The target is a peptidase A2 domain-containing protein from Alicyclobacillus.

Target sequence: MSMAIYRGAIQNDTFYFAPLINGTRVHRMILDTGAFELTFTQKVANQLGLPNLGPIQVGGVGGTAQAYRSECEIEINGNRFPKTPCIVDPSFTEGSGLFGLRFFLENKIMLQLDPVKQTLTVSRA

Starting antibody Fv, with the heavy chain (HC) and light chain (LC) each numbered sequentially: VH: EVQLVQSGAEVKKPGSSVKVSCKASGYRDIYVDEHWVRQAPGQGLEWIGEIIPVIDLTKYNQKFKDRATLTVDKSTSTAYMELSSLRSEDTAVYYCARFNLGYRFSGGVVWGQGTLVTVSS VL: DIQMTQSPSSVSASVGDRVTITCKASQSISRYRAWYQQKPGKSPKLLIYKAGKLESGVPSRFSDSGSGTDFTLTISSLQPEDFATYFCQQKSELSTTFGGGTKVEIK

Here is the predicted structure of the unmutated complex.
Amino acid sequence: MSMAIYRGAIQNDTFYFAPLINGTRVHRMILDTGAFELTFTQKVANQLGLPNLGPIQVGGVGGTAQAYRSECEIEINGNRFPKTPCIVDPSFTEGSGLFGLRFFLENKIMLQLDPVKQTLTVSRA
Amino acid sequence: EVQLVQSGAEVKKPGSSVKVSCKASGYRDIYVDEHWVRQAPGQGLEWIGEIIPVIDLTKYNQKFKDRATLTVDKSTSTAYMELSSLRSEDTAVYYCARFNLGYRFSGGVVWGQGTLVTVSS
Amino acid sequence: DIQMTQSPSSVSASVGDRVTITCKASQSISRYRAWYQQKPGKSPKLLIYKAGKLESGVPSRFSDSGSGTDFTLTISSLQPEDFATYFCQQKSELSTTFGGGTKVEIK
Repeated sequence: MSMAIYRGAIQNDTFYFAPLINGTRVHRMILDTGAFELTFTQKVANQLGLPNLGPIQVGGVGGTAQAYRSECEIEINGNRFPKTPCIVDPSFTEGSGLFGLRFFLENKIMLQLDPVKQTLTVSRA
Repeated sequence: EVQLVQSGAEVKKPGSSVKVSCKASGYRDIYVDEHWVRQAPGQGLEWIGEIIPVIDLTKYNQKFKDRATLTVDKSTSTAYMELSSLRSEDTAVYYCARFNLGYRFSGGVVWGQGTLVTVSS
Repeated sequence: DIQMTQSPSSVSASVGDRVTITCKASQSISRYRAWYQQKPGKSPKLLIYKAGKLESGVPSRFSDSGSGTDFTLTISSLQPEDFATYFCQQKSELSTTFGGGTKVEIK
């Protein structure tokens, strides 16, 4: 059964949408099914009041980047998901952040991405 | 250690369909991203699509969206790629490739051995 | 779709040479790029994935550099087992695209 349909935008084969997080519609979040963690820029983390729950290193070829763990509340059509784990990465500046797969996998939320309509449909199994 | 074993070579006539299977052996991880890629003789690699079964997400290369169908039988850990309305230019080796989701991408890409599909009249 | 233009199509080299292979994307590539090695009759093998890690077991003579639309694979000192065809890859949410390949062959 469908929970929600996000109308987004596609630019450079990247899908941007606006989920409701900590009561705020966060525009230009990037759907990234190749990433695991929900990740925010520092700017958006400040806007959302995300707590620093301890450091974590995120890695790249030739180096590592310092980030920190946090948590937030995601709401989908009135369904609230409190204490959703996420990461704040001060070195990441693209859009508002990356919406990785962890949240969908852990909550068994199915995804349908329609590139013609530029929509993301989420549903429960 | 996971191995991907694909079905055997096939010879098809134009206009027909082919269904290639890809069976995982060893440990079965439900958090996988299964890709299909083909390689025409002497040519490069061409992505057909991918499926992430646990969240029922399927994506297709626009070129193939009307002719390709990706499915997974979870009970047998077997992925399938079906390509319809075959043409001679569909002659290629078809590969499945599996990625582990999340942070564990390193060492997590496994390719099948390939399946030659020949389309001729 | 994002197209990948790989150059050169082939290169003749000797053991010990530095080899550089370039890929150019038709649009900016943000985070996901990779390099694969393929030997005749074999499936591709992942060498480098820019999502933060070199593939386990890949020798340090292989490296990747670049950003945006341009990136390169460098083999700092070519070894006999490195004669193969190399492919770049980008992966975006809507597409995965490979370069045309570069055959590295013995001089």

All structures and outcomes here are computed predictions, untested by experiment.

The first candidate combines HC V54→G / LC E93→L, and the modelled interaction gets stronger. LC E93 hydrogen-bonds to target D13 and T33, but holds its negative charge near target D32. Leucine gives up those bonds, removes the repulsion and rests against the hydrophobic target residues F15, L31 and L113. Meanwhile, glycine at HC 54 loses most of the valine's contact with target L105, and the antibody shifts. The leucine seems the likelier source of the gain, though neither change is tested alone. Both are carried forward.

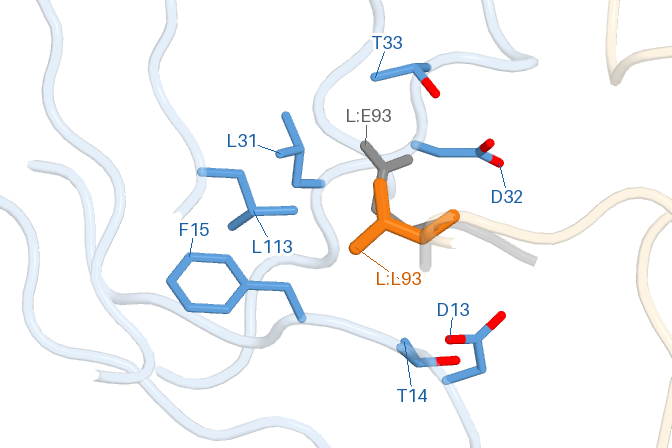
LC E93→L near target F15, L31, D32 and L113, with the old side chain gray, the new one orange and target residues blue. Dashes in these pictures mark polar contacts in a single prediction; the discussion ignores those that don't recur across predictions.

With HC R104→E added, computed binding goes up sharply. The arginine lies against target E37, whereas the glutamate has no lasting partner. The antibody moves again, so that HC Y31 reaches target F36 and hydrogen-bonds to E106, and HC I55 meets target L101. The benefit probably comes from this repositioning, and the candidate becomes the best design so far.

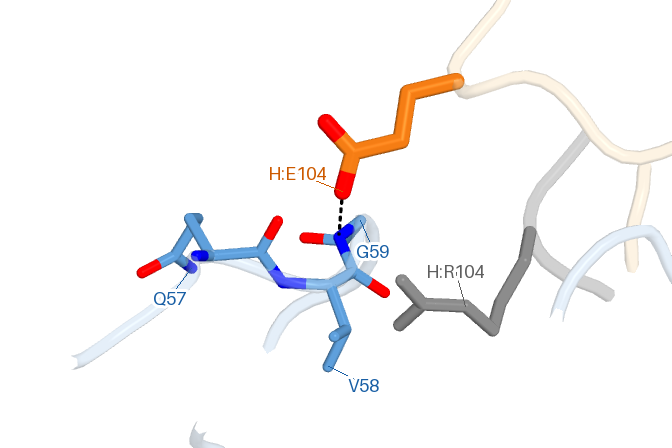
HC R104→E near target Q57, V58 and G59, with the earlier binder overlaid on the new pose.

The pair HC Y31→A / LC Y32→F is expected to reduce affinity and is dropped. Alanine only grazes target L105 and cannot reach F36 or E106. Phenylalanine lacks the hydroxyl of LC Y32, and both the hydrogen bond to target D32 and the packing against D32 and G34 disappear. Either change could be responsible.

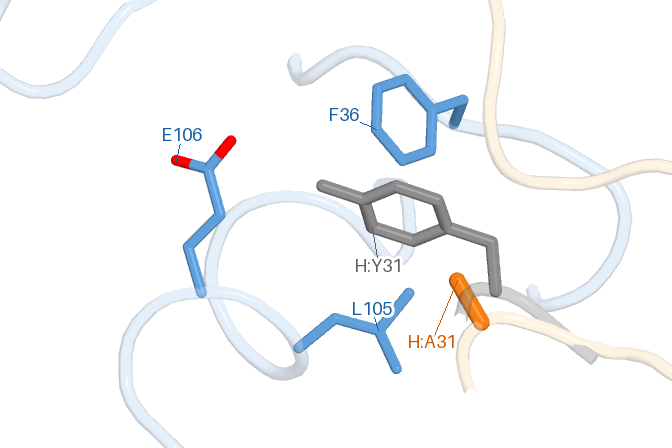
HC Y31→A beside target F36, L105 and E106.

Next comes HC G102→Y / LC R31→E, and the modelled interface deteriorates severely. No reliable binding arrangement emerges, so only the old contacts offer clues. LC R31 forms salt bridges with target D32 and E94, acids that would probably repel a glutamate. A tyrosine at HC 102 might also crowd target F36. Neither change is kept.

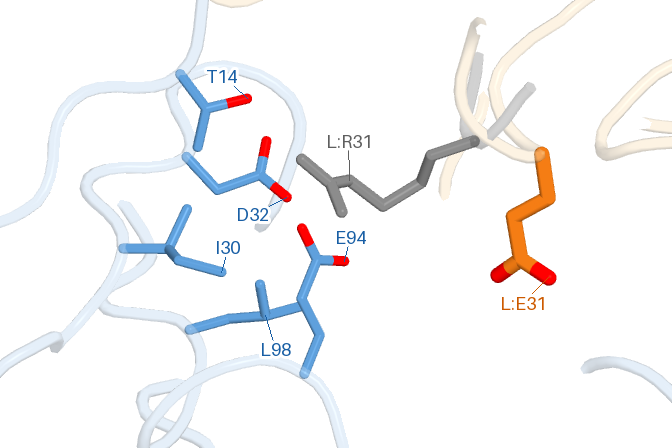
LC R31→E overlaid on the earlier pose, near target D32, E94 and L98.

HC S106→Y leaves computed binding about where it is in the best design so far. Neither side chain makes steady contact with the target, so the larger ring apparently adds nothing. Serine stays.

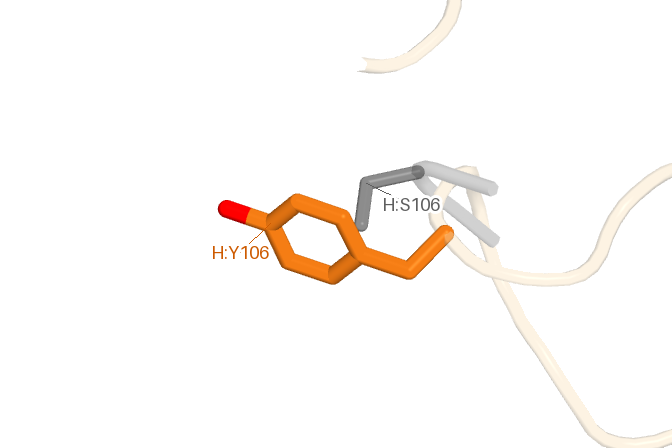
HC S106→Y, with no target residue near enough to draw.

HC Y31→E is predicted to be tolerated, but is not adopted. Glutamate still touches target L105 while losing F36 and the hydrogen bond to E106. New contacts elsewhere, including HC I52 against target L101, may compensate. The ring thus looks dispensable, which casts suspicion on LC Y32→F in the earlier pair, although alanine may be a poorer replacement than glutamate.

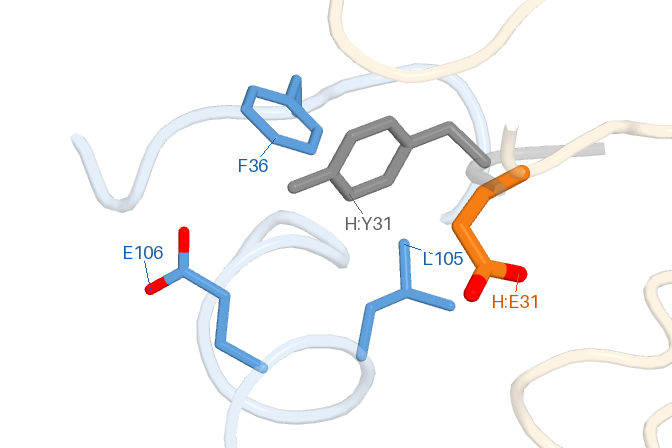
HC Y31→E beside target F36, L105 and E106.

With LC L94→V, the modelled interaction gets weaker, and leucine is retained. Both residues sit against target P115, so the contacts do not explain the loss. Even a conservative hydrophobic swap can matter.

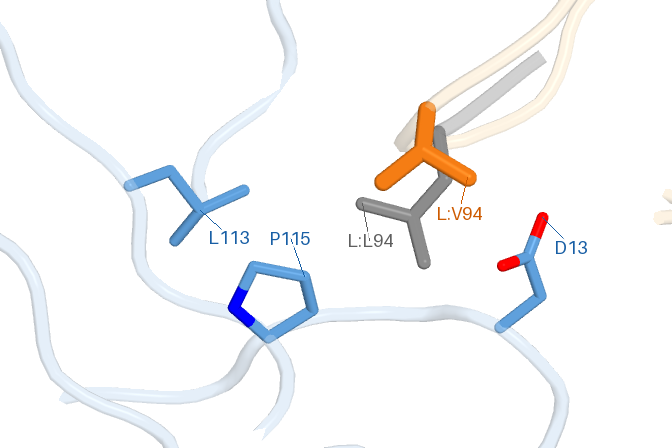
LC L94→V near target D13, L113 and P115.

One position earlier, LC L93→Y is predicted to be highly damaging. In the best design so far, the leucine nestles among target D13, T14, F15 and L113. With tyrosine, the antibody cannot be placed with confidence. A long, rigid side chain with a polar tip plausibly fits this site poorly, and the candidate is discarded.

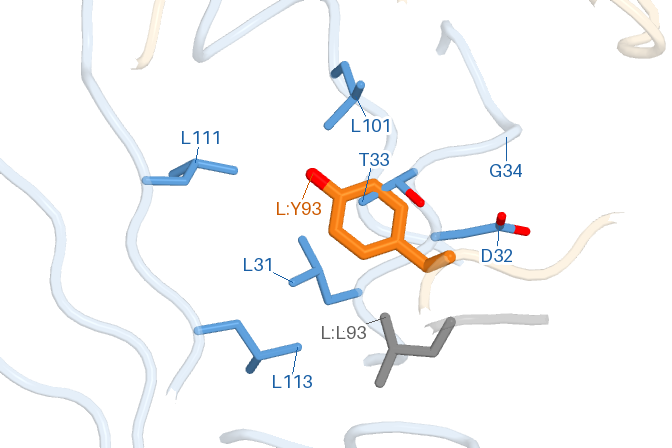
LC L93→Y overlaid on the earlier pose, near target L31, T33, L111 and L113.

After LC Y32→H, the modelled interface holds steady. Histidine reproduces the tyrosine's hydrogen bond to target D32 and its packing on D32 and G34. Set beside the phenylalanine candidate, this suggests that the position suits a ring able to donate a hydrogen bond. Tyrosine remains in place.

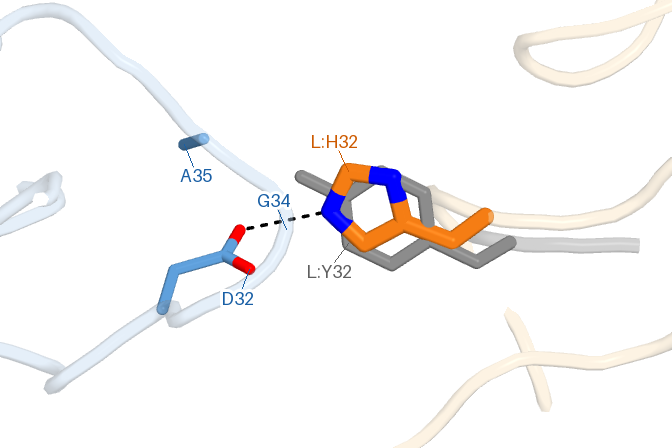
LC Y32→H beside target D32, G34 and A35.

Computed binding goes down steeply with HC L57→F / HC E104→I, and both are set aside. Phenylalanine loses the leucine's contact with target T33, while isoleucine finds a new one with target V58. The antibody shifts, and the hydrogen bond from HC K59 to target T33 is lost too. Disruption around T33 may outweigh the new hydrophobic contact, though it cannot be assigned to either change.

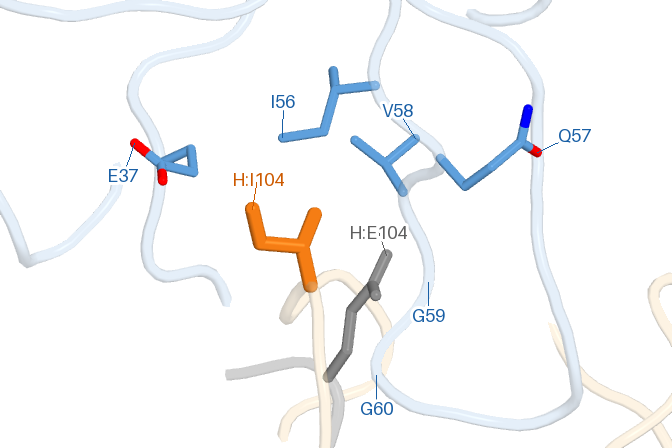
HC E104→I near target E37, Q57 and V58.

HC D56→N is expected to have little effect on affinity. Aspartate and asparagine are similar in shape and both lie against target M110, so the charge appears unimportant here. The design keeps aspartate.

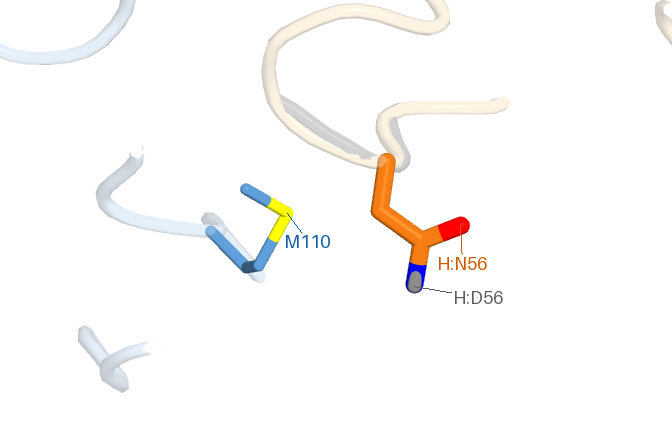
HC D56→N next to target M110.

The neighbouring change, HC I55→M, makes the modelled interaction much weaker and is rejected. Methionine touches the same hydrophobic target residues, L101, F104, L105 and L111, but the backbone-to-backbone hydrogen bond with L111 is gone. Isoleucine branches at its beta carbon, which favors an extended backbone and may help it pair with this target strand. HC E104 also ends up near the like charge of target E37, possibly adding to the cost.

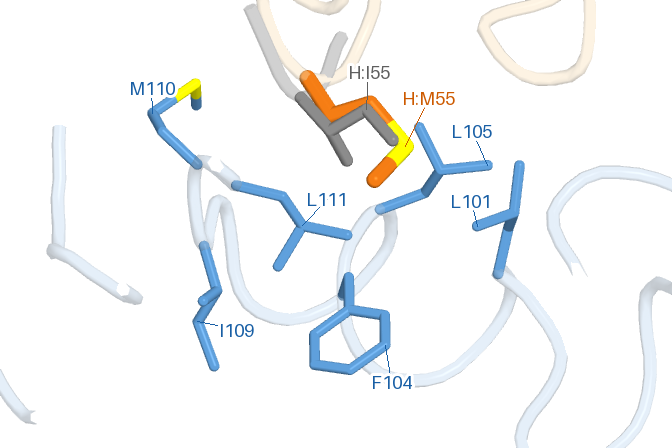
HC I55→M among target L101, F104, L105 and L111.

With LC Q27→I, computed binding is essentially unchanged, and glutamine stays. It only brushes target N12 and D13, and isoleucine only brushes N12. This polar edge seems to offer a hydrophobic side chain little to bury against.

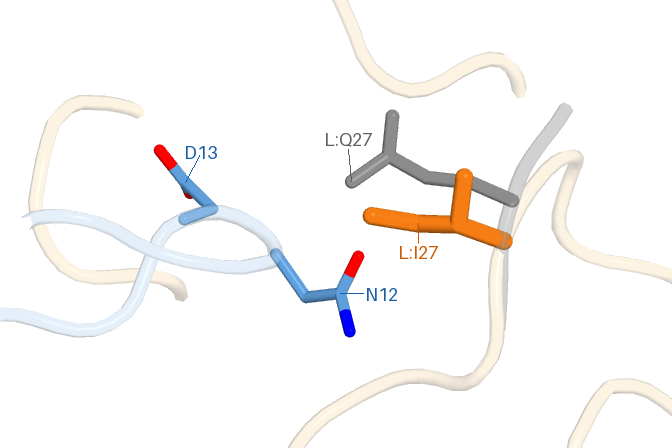
LC Q27→I near target N12 and D13.

LC K53→D / LC L93→H is expected to reduce affinity greatly, and neither is retained. The candidate yields no dependable placement on the target. It reverses the charge of a lysine that touches target G59, and puts a polar ring where leucine meets target F15 and L113. The result echoes the tyrosine at LC 93, but the charge reversal could also contribute.

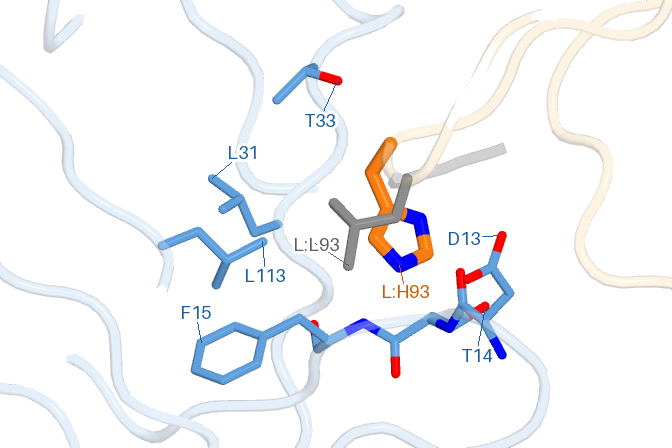
LC L93→H overlaid on the earlier pose, near target D13, F15 and L113.

With HC I55→V / HC G102→A, the modelled interface improves. Valine, also beta-branched, preserves the backbone hydrogen bond to target L111 and the packing on F104, L105 and L111. It no longer reaches target L101, which HC I52 now covers. Alanine adds a methyl group and settles against target F36, which glycine scarcely touches. Their separate contributions are unknown, and both enter the best design so far.

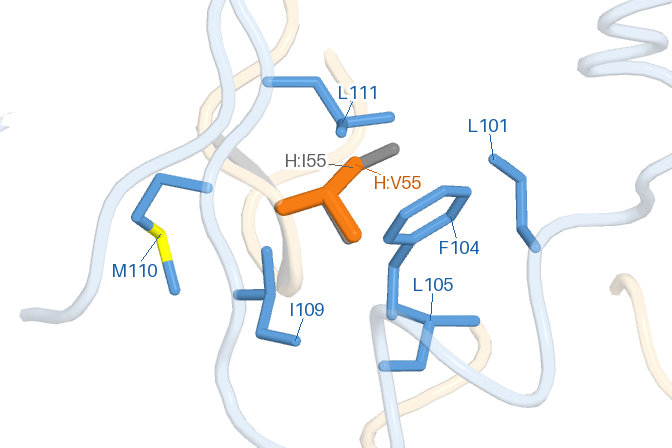
HC I55→V among target L101, F104, L105 and L111.

On that background, HC S106→Y / LC A51→G is predicted to be tolerated, without a clear gain. The tyrosine now touches target G34, while LC 51 has no steady target contact in either form. An added contact need not raise computed binding, and the pair is left out.

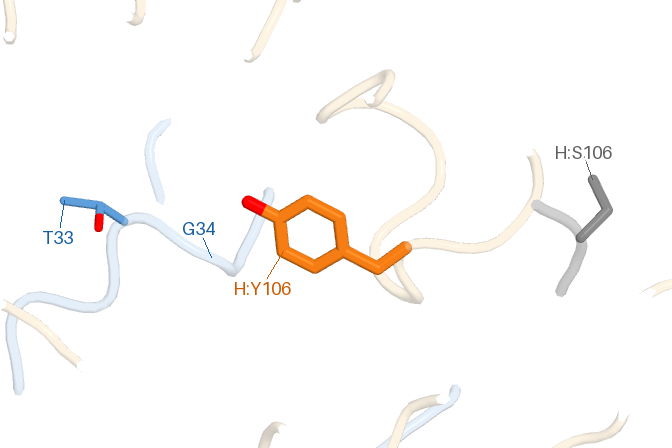
HC S106→Y near target T33 and G34, with the earlier binder overlaid on the new pose.

The best design overall carries HC V54→G / I55→V / G102→A / R104→E and LC E93→L. Its modelled interaction is far stronger than that of the starting antibody, and its interface is predicted with confidence.

Final sequence: VH: EVQLVQSGAEVKKPGSSVKVSCKASGYRDIYVDEHWVRQAPGQGLEWIGEIIPGVDLTKYNQKFKDRATLTVDKSTSTAYMELSSLRSEDTAVYYCARFNLAYEFSGGVVWGQGTLVTVSS VL: DIQMTQSPSSVSASVGDRVTITCKASQSISRYRAWYQQKPGKSPKLLIYKAGKLESGVPSRFSDSGSGTDFTLTISSLQPEDFATYFCQQKSLLSTTFGGGTKVEIK

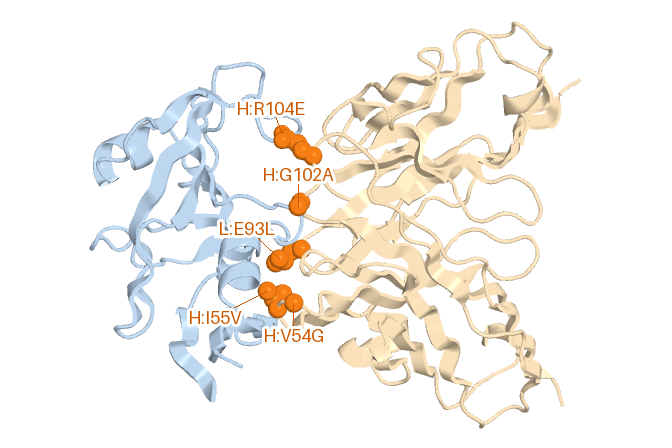
The final complex, with the target pale blue, the binder pale orange and side chains that differ from the start as orange spheres.

For this target, the predictions favor compact hydrophobic side chains supported by well-matched polar contacts. HC 55 suits a beta-branched residue, valine or isoleucine, that meets target F104, L105 and L111 while keeping the backbone hydrogen bond to L111. LC 93 suits leucine against target F15 and L113, and LC 94 does better with leucine than valine beside target P115. A small alanine at HC 102 fits against target F36, although it is never tested alone.

On the polar side, the favored designs keep LC R31 paired with target D32 and E94, and a hydrogen-bonding ring, tyrosine or histidine, at LC 32. They also keep HC L57 and HC K59 against target T33. Glutamate is preferred to arginine at HC 104, apparently through its effect on how the antibody sits. HC 31, HC 56, HC 106 and LC 27 each accept a substitution without predicted benefit.

The predictions argue against methionine at HC 55 and tyrosine at LC 93. Less directly, because the evidence comes from paired changes, they also discourage histidine at LC 93, acidic side chains near target D32, and changes that sacrifice the hydrogen bond from LC 32 to target D32 or from HC K59 to target T33.